Student: The target is the RNA polymerase sigma-24 subunit, ECF subfamily, from the Terrabacteria group: MARARSGDRKAFSELVRRHQTAVYRVCYRVLGDPEDARDAVQEAFVRCFTKLGSFEGRSSFKTWMLRLAINVSLNERKARARPLPPELREPPADPSGPEDDLLRKEAAERVHRALRLLQPNHRAAVVLRDLEGMSHAEVAEVLGVPEATARSWAYRGRQRLKDLVT

The starting minibinder is: SEAIEALEKLKGVRNVKILLQLLQIYQIPYNIPTKDAYNFLKKIIERKKKNASPEDLAILERRLELMKEDIEDEEEFEEEE

A model of the two together, with the target as the first chain:
């Protein structure tokens, strides 16, 4: 962390490698499109590298990257596509364990289909809260909204999903 | 009963991070009520207190706290409707 703040490209690359899978997964679930998710992750990396010296460490690096990637994508029209580093052009595999990969794949496909039916704001709140396990304060920070709004969006998204899968 | 079957599949998962990932993923497509997921996780924590590492228990307890907040939020929003 501290070395990356000073512009050490090797230290920054290690932070990227550690977090890129989780950031991409979230962006993909929120944005609903692989190309949009890759663009959002690329833009977040570029901004994080140029701004890392100003990162005060009050939030986790993951939360900070997600704020940059998702807030820009949800609130602004897409900018020109930029090339990704080769290791980011395909979503990396989740390293969480091999014994239940088939069950995880089937459940994830169902989740993806259900999430596409939500309004974008509710989808983002549900993804961050229910799938990523963030506090409502963290969700509010990522989305740039009051905490009460983040709570309401997560609740409404869950109720909508309940209706759609029954 | 699909929800019950999904939760039963999770009981065999030993890695707590994988168990939580699967529980989080399963809640949506199987329409598992937040209260049922909370009660399931609470039972898992009780079973694991004896043998799980402090780090694993902290991970599980944090998720349990988030679920409790969600239950309270759901009750509050339903009263407003």
């Amino acid at each position: 962390m501290a070395r990356a703040r000073s512009g050490d490209r090797k230290a920054f690359s290690e932070l990227v490698r550690r977090h890129q899978t989780a950031v991409y997964r979230v962006c993909y679930r929120v944005l609903g499109d692989p190309e949009d998710a890759r663009d959002a992750v690329q833009e977040a990396f570029v901004r994080c590298f140029t701004k890392l010296g100003s990162f005060e460490g009050r939030s986790s690096f993951k939360t900070w990257m997600l704020r940059l990637a998702i807030n820009v994508s949800l609130n602004e029209r897409k900018a020109r596509a930029r090339p990704l580093p080769p290791e980011l052009r395909e979503p990396p595999a989740d390293p969480s364990g091999p014994e239940d990969d088939l069950l995880r794949k089937e459940a994830a496909e169902r989740v993806h289909r259900a999430l596409r039916l939500l309004q974008p704001n509710h989808r983002a709140a549900v993804v961050l809260r229910d799938l990523e396990g963030m506090s409502h304060a963290e969700v509010a920070e990522v989305l740039g909204v009051p905490e009460a709004t983040a709570r309401s969006w997560a609740y409404r998204g869950r109720q909508r999903l309940k209706d759609l899968v029954t | 009963s699909e929800a019950i079957e999904a939760l039963e599949k999770l009981k065999g998962v030993r890695n707590v991070k994988i168990l939580l990932q699967l529980l989080q993923i399963y809640q949506i497509p199987y329409n598992i009520p937040t209260k049922d997921a909370y009660n399931f996780l609470k039972k898992i924590i009780e079973r694991k207190k004896k043998n799980a590492s402090p780090e694993d228990l902290a991970i599980l307890e944090r998720r349990l706290e988030l679920m409790k907040e969600d239950i309270e939020d759901e009750e509050e929003f339903e009263e407003e409707e």

All structures and changes in binding here are computed, not measured.

What does I28A+L66D+E74W do? On the target, the isoleucine touches V111 and L161, the leucine R129 and G133, and the glutamate Y155 and R158.

Tutor: Predicted affinity decreases sharply, so the start remains the working design. No reliable bound arrangement emerges. Losing hydrophobic packing and a salt bridge together may be responsible.

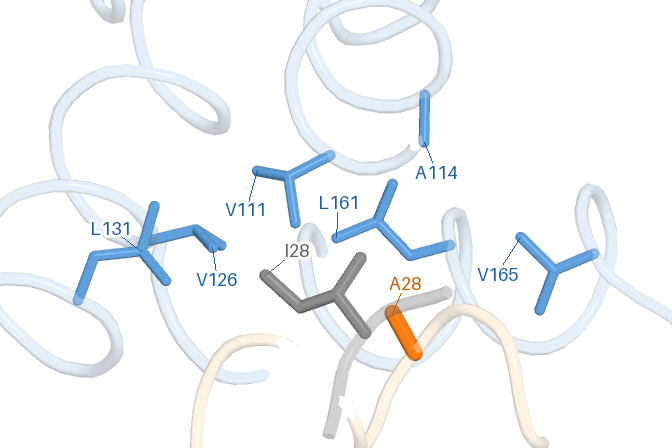
I28A on the earlier pose near target V111 and L161, with the old side chain gray, the new orange and target residues blue. Dashes in these pictures mark polar contacts in a single prediction; the text follows the consensus of the predictions, so the two can differ.

Student: And K9W+E74W+F77V? The lysine grazes target L103, the glutamate pairs with target R158, and the phenylalanine covers target R151, S152 and Y155.

Tutor: There is a large decrease in predicted affinity, and the binder cannot be placed reliably. Both steps include E74W, but neither isolates it.

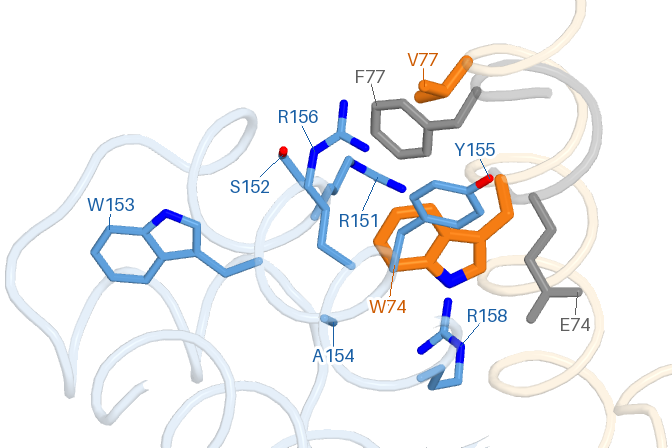
E74W+F77V on the earlier pose near target R151, Y155 and R158.

Student: What about Q27R+I28F? The glutamine has no lasting contact, while the isoleucine rests against target V111 and L161.

Tutor: Predicted affinity increases greatly, making this the working design. The phenylalanine meets target D130, R158 and L161. Its larger surface may outweigh placing the new arginine near the positive target R158.

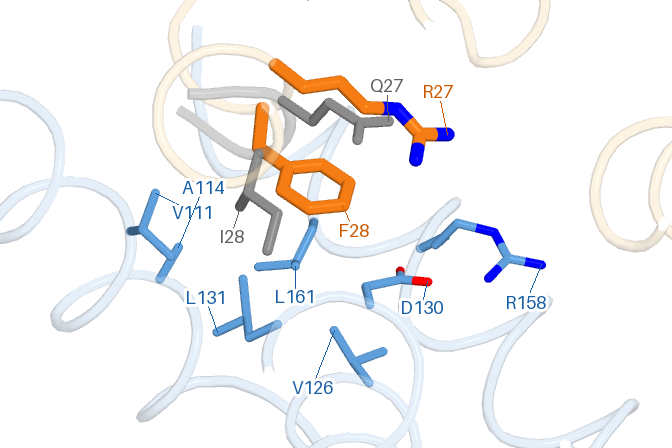
Q27R+I28F near target D130, R158 and L161.

Student: Next is R27I+D73V+F77L. The arginine is near target R158, the aspartate bonds to target H136 and R151, and the phenylalanine covers target R151, S152 and Y155.

Tutor: Predicted affinity decreases, so these are dropped. The isoleucine only brushes target K162, the valine loses both polar bonds, and the leucine keeps only target Y155. Those losses probably outweigh any relief of repulsion.

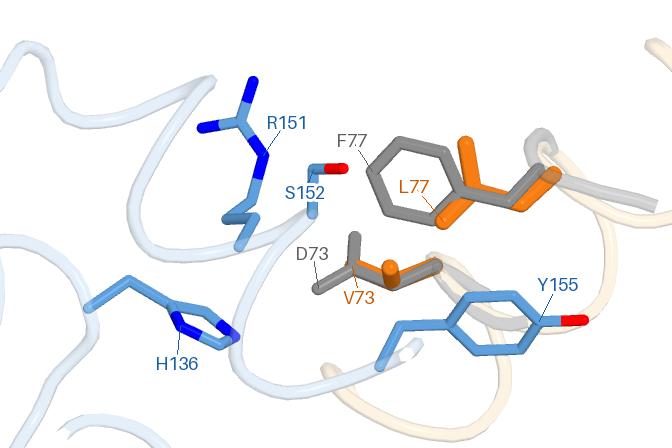
D73V+F77L near target H136, R151 and Y155.

Student: How does F28I+R62I fare? The ring touches target D130, R158 and L161, and the arginine bonds to target E138 and the G133 backbone.

Tutor: It decreases predicted affinity and is discarded. Binder I28 packs against target V111, L131 and L161, but binder I62 has no partner. Losing either the ring or the polar bonds could explain it.

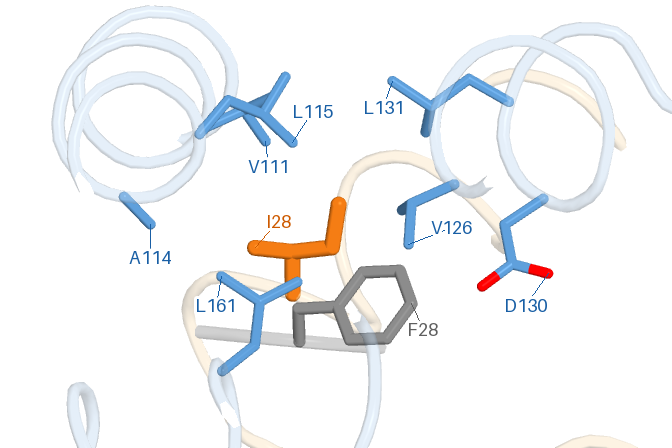
F28I near target V111, L131 and L161.

Student: And Y26F+R27L+D73A? The tyrosine lies against target R104 and A107, the arginine near target R158, and the aspartate by target H136 and R151.

Tutor: Predicted affinity decreases steeply, so none is kept. The phenylalanine retains target A107, the leucine makes no stable contact, and the alanine merely touches target R151. The aspartate's lost bonds may contribute, but the blame cannot be divided.

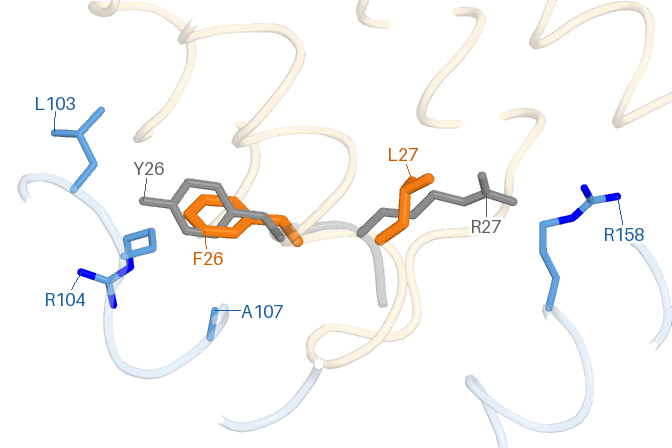
Y26F+R27L near target R104, A107 and R158.

Student: What follows from Q24G+P29A+N31P? The glutamine touches target D130, the proline target A107, R110, V111 and V165, and the asparagine skims target K162.

Tutor: An increase in predicted affinity makes this the working design. The glycine hardly touches the target, the alanine keeps target A107, and the new loop proline reaches target V165. Smaller side chains may let the second helix settle differently: binder R27 now pairs with target D130, and binder F28 gains target V126 and L131.

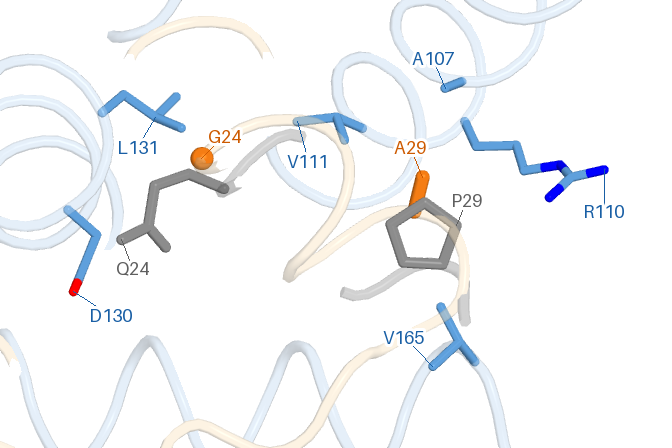
Q24G+P29A near target A107, D130 and L131.

Student: Then L22T+R62K+E80N? The leucine touches target R104, the arginine bonds to target G133 and E138, and the glutamate has no regular partner.

Tutor: Predicted affinity is about unchanged, and such neutral steps are not carried forward. The threonine hydrogen-bonds to target R104. The lysine keeps the salt bridge to target E138, suggesting that positive charge suffices there.

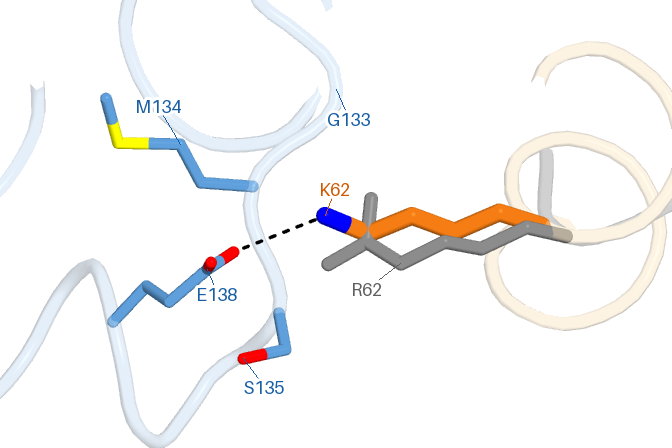
R62K near target G133 and E138.

Student: What of E5D+E74A+E81A? In order, these glutamates touch target L103, engage target Y155 and R158, and graze target Y155.

Tutor: Predicted affinity holds roughly level. Binder D5 and A81 lose contact, while binder A74 still touches target Y155. Its former salt bridge seems dispensable.

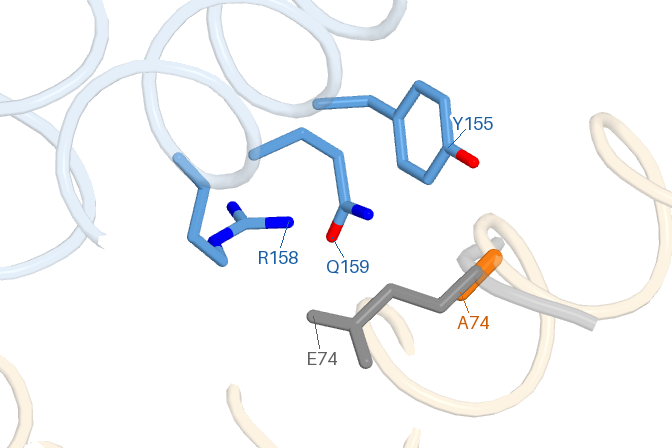
E74A near target Y155 and R158.

Student: And A6L+E74D? The alanine brushes target L103, and the glutamate meets target Y155 and R158.

Tutor: Little changes in predicted affinity. The aspartate preserves both contacts, and the leucine's firmer packing against target L103 brings no evident benefit.

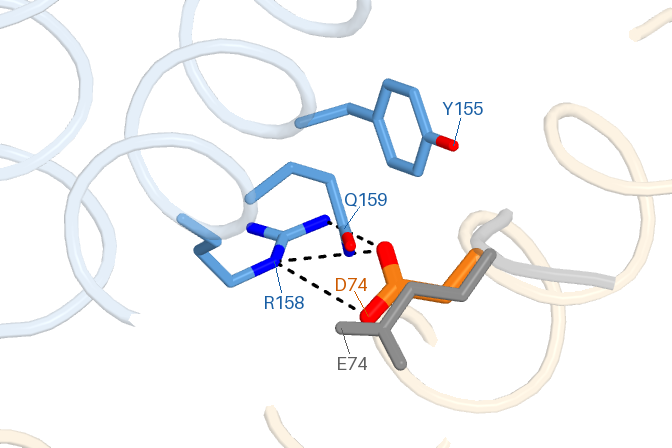
E74D near target Y155 and R158.

Student: How about V13E+F28L+M67L? The loop valine grazes target R104, the ring touches target V126, D130, L131, R158 and L161, and the methionine lacks a steady partner.

Tutor: Predicted affinity increases, and all three join the working design. Binder E13 forms a salt bridge with target R104, binder L28 sits among target V111, L131 and L161, and binder L67 stays uninvolved. The charge pair, the hydrophobic fit or both could account for it.

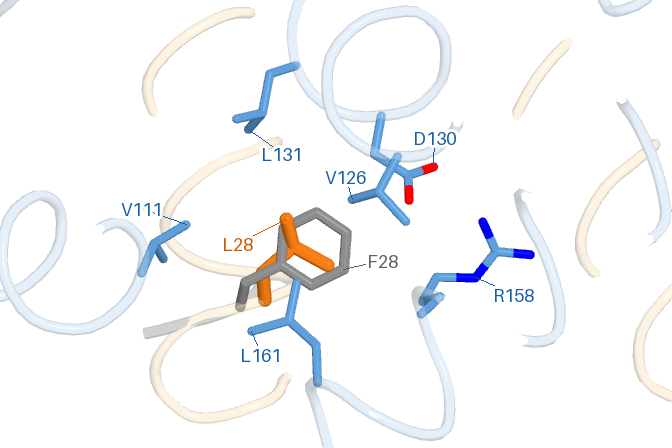
F28L near target V111, L131 and L161.

Student: What does R27Q+R63S+E74Q do? Binder R27 engages target D130 and R158, binder R63 skims target D130 through G133, and the glutamate meets target Y155 and R158.

Tutor: It leaves predicted affinity much the same. Binder Q27 grazes target K162, the serine is out of contact, and binder Q74 keeps target Y155. Removing repulsion from target R158 may offset the lost salt bridges.

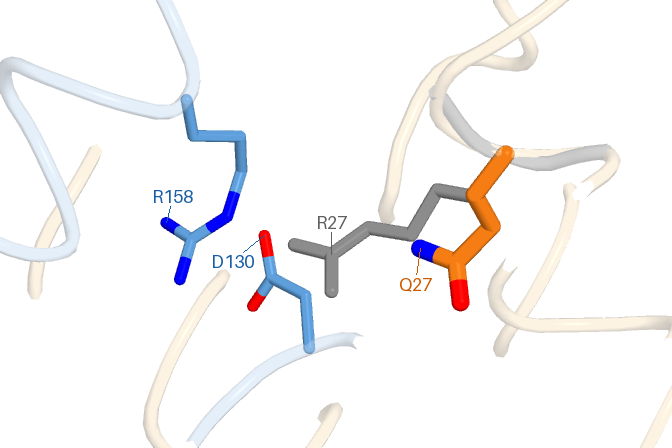
R27Q near target D130 and R158.

Student: And Q21Y+L66R? The glutamine brushes target R25. The leucine touches target R129, G133 and S135, with its backbone bonded to that arginine.

Tutor: Predicted affinity barely moves. The tyrosine hydrogen-bonds to target R29, D94 and H112. Binder R66 keeps the backbone bond and adds one to target G133, but binder R62 loses its own. That loss and repulsion from target R129 may cancel the gains.

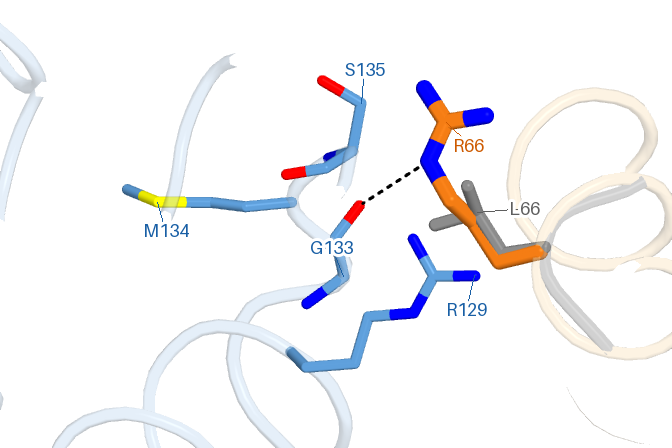
L66R near target R129, G133 and S135.

Student: What about L66N+E81N, replacing that same leucine and a glutamate that grazes target Y155?

Tutor: No clear shift in predicted affinity results. Binder N66 hydrogen-bonds to target R129, G133 and M134, while binder R62 loses its bonds, perhaps an even trade.

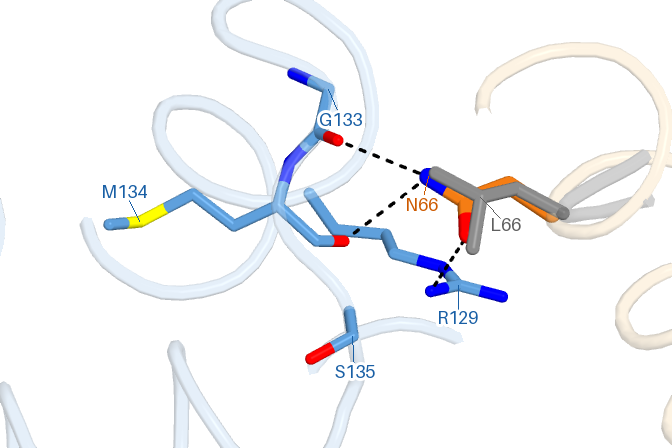
L66N near target R129, G133 and M134.

Student: Then L22I+R63D+F77W? The leucine touches target R104, the arginine skims target D130 through G133, and the ring covers target R151, S152 and Y155.

Tutor: Predicted affinity stays similar. The aspartate finds no partner, and the other replacements keep their predecessors' contacts, so this patch apparently accepts either aromatic ring.

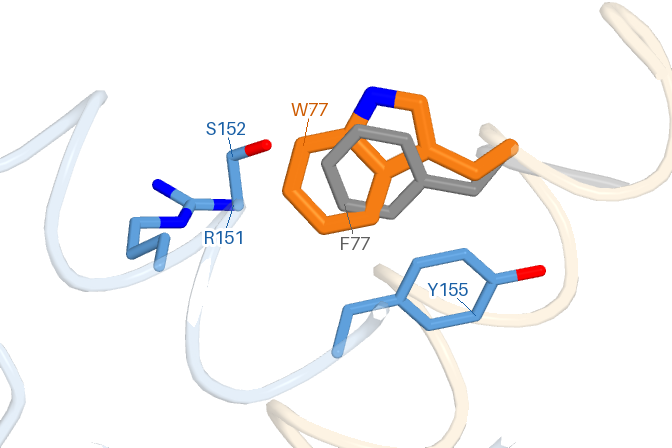
F77W near target R151, S152 and Y155.

Student: How does A29G+D73Y fare? The alanine touches target A107 and bonds through its backbone to target R110. The aspartate bonds to target H136 and R151.

Tutor: Predicted affinity is essentially preserved. The glycine makes only light contact, while the tyrosine lies against target R151 and Y155. Its ring may make up for the lost bonds as valine and alanine could not, though binder Q21 also gains hydrogen bonds.

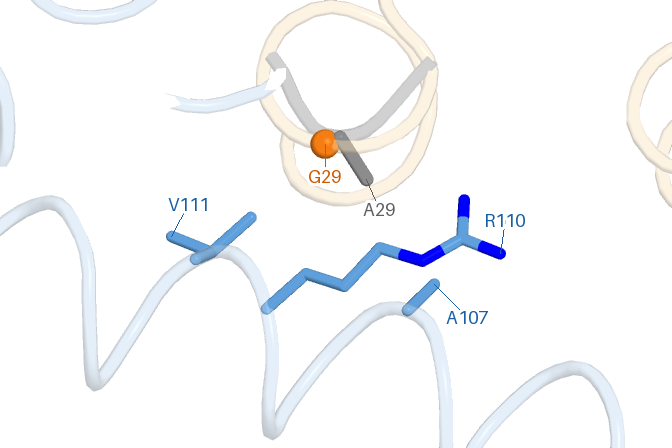
A29G near target A107, R110 and V111.

Student: And Q21E+P31N? The glutamine brushes target R25, and the proline touches target K162 and T166.

Tutor: The step is about neutral for predicted affinity. The glutamate pairs with target R25 and R29, and the asparagine bonds to the backbone of target K162. The contacts do not explain the lack of gain.

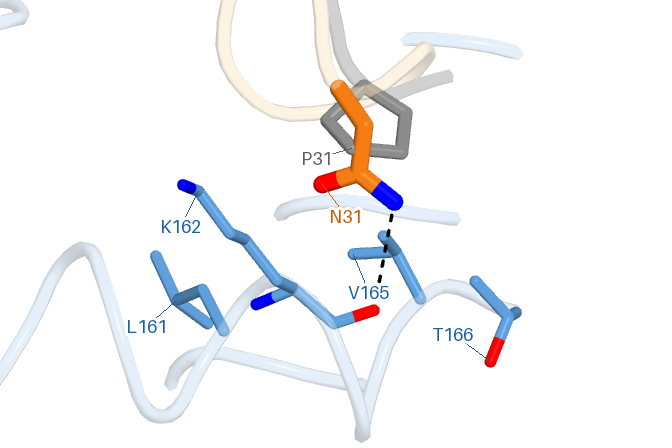
P31N near target K162 and T166.

Student: What of I25L+R27K+Y30I? The isoleucine touches target A107 and A108, the arginine target D130 and R158, and the tyrosine skims target L103, A107, R110 and T166.

Tutor: Predicted affinity remains comparable. The lysine still pairs with target D130, and binder I30 grazes target R110. Binder L25 gains target V111 as binder L28 loses it, and binder E13 loses its salt bridge, so contacts seem mostly redistributed.

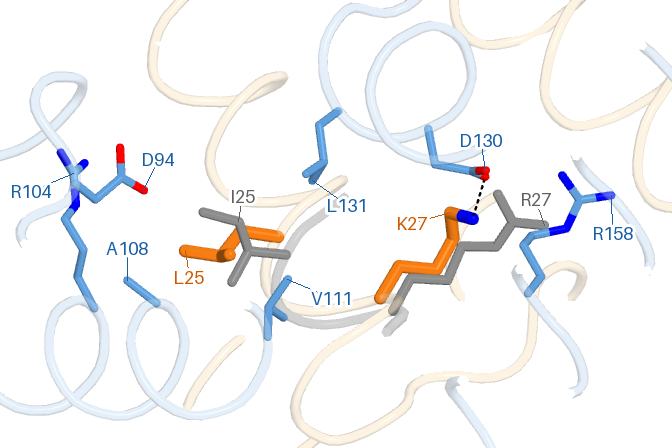
I25L+R27K near target A108, V111 and D130.

Student: Which design is best overall?

Tutor: The one with V13E+Q24G+Q27R+I28L+P29A+N31P+M67L, whose predicted affinity is greatly increased over the start: SEAIEALEKLKGERNVKILLQLLGIYRLAYPIPTKDAYNFLKKIIERKKKNASPEDLAILERRLELLKEDIEDEEEFEEEE

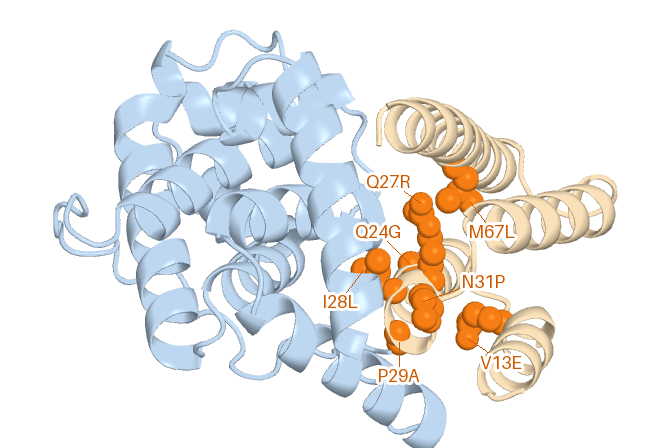
The final complex, with the target pale blue, the binder pale orange and changed side chains as orange spheres.

Student: What does this target want from a binder?

Tutor: The predictions favor a sizable hydrophobic residue at binder position 28, leucine or phenylalanine, against target L131 and L161. They also favor small residues at binder positions 24 and 29 with proline at 31, supported only as a set. Binder E13 may help by pairing with target R104.

On the fourth helix, they favor a positive residue at position 62 facing target E138, aspartate or tyrosine at 73 by target R151, and an aromatic ring at 77 against target Y155. Binder E69 and D70 pair with target R129, though neither is ever replaced. Binder positions 66 and 74 tolerate several side chains.

Avoid combinations that shrink binder positions 73 or 77 to aliphatic residues, or strip position 28 to alanine, and be wary of tryptophan at 74. Extra hydrogen bonds and salt bridges do not by themselves promise higher predicted affinity.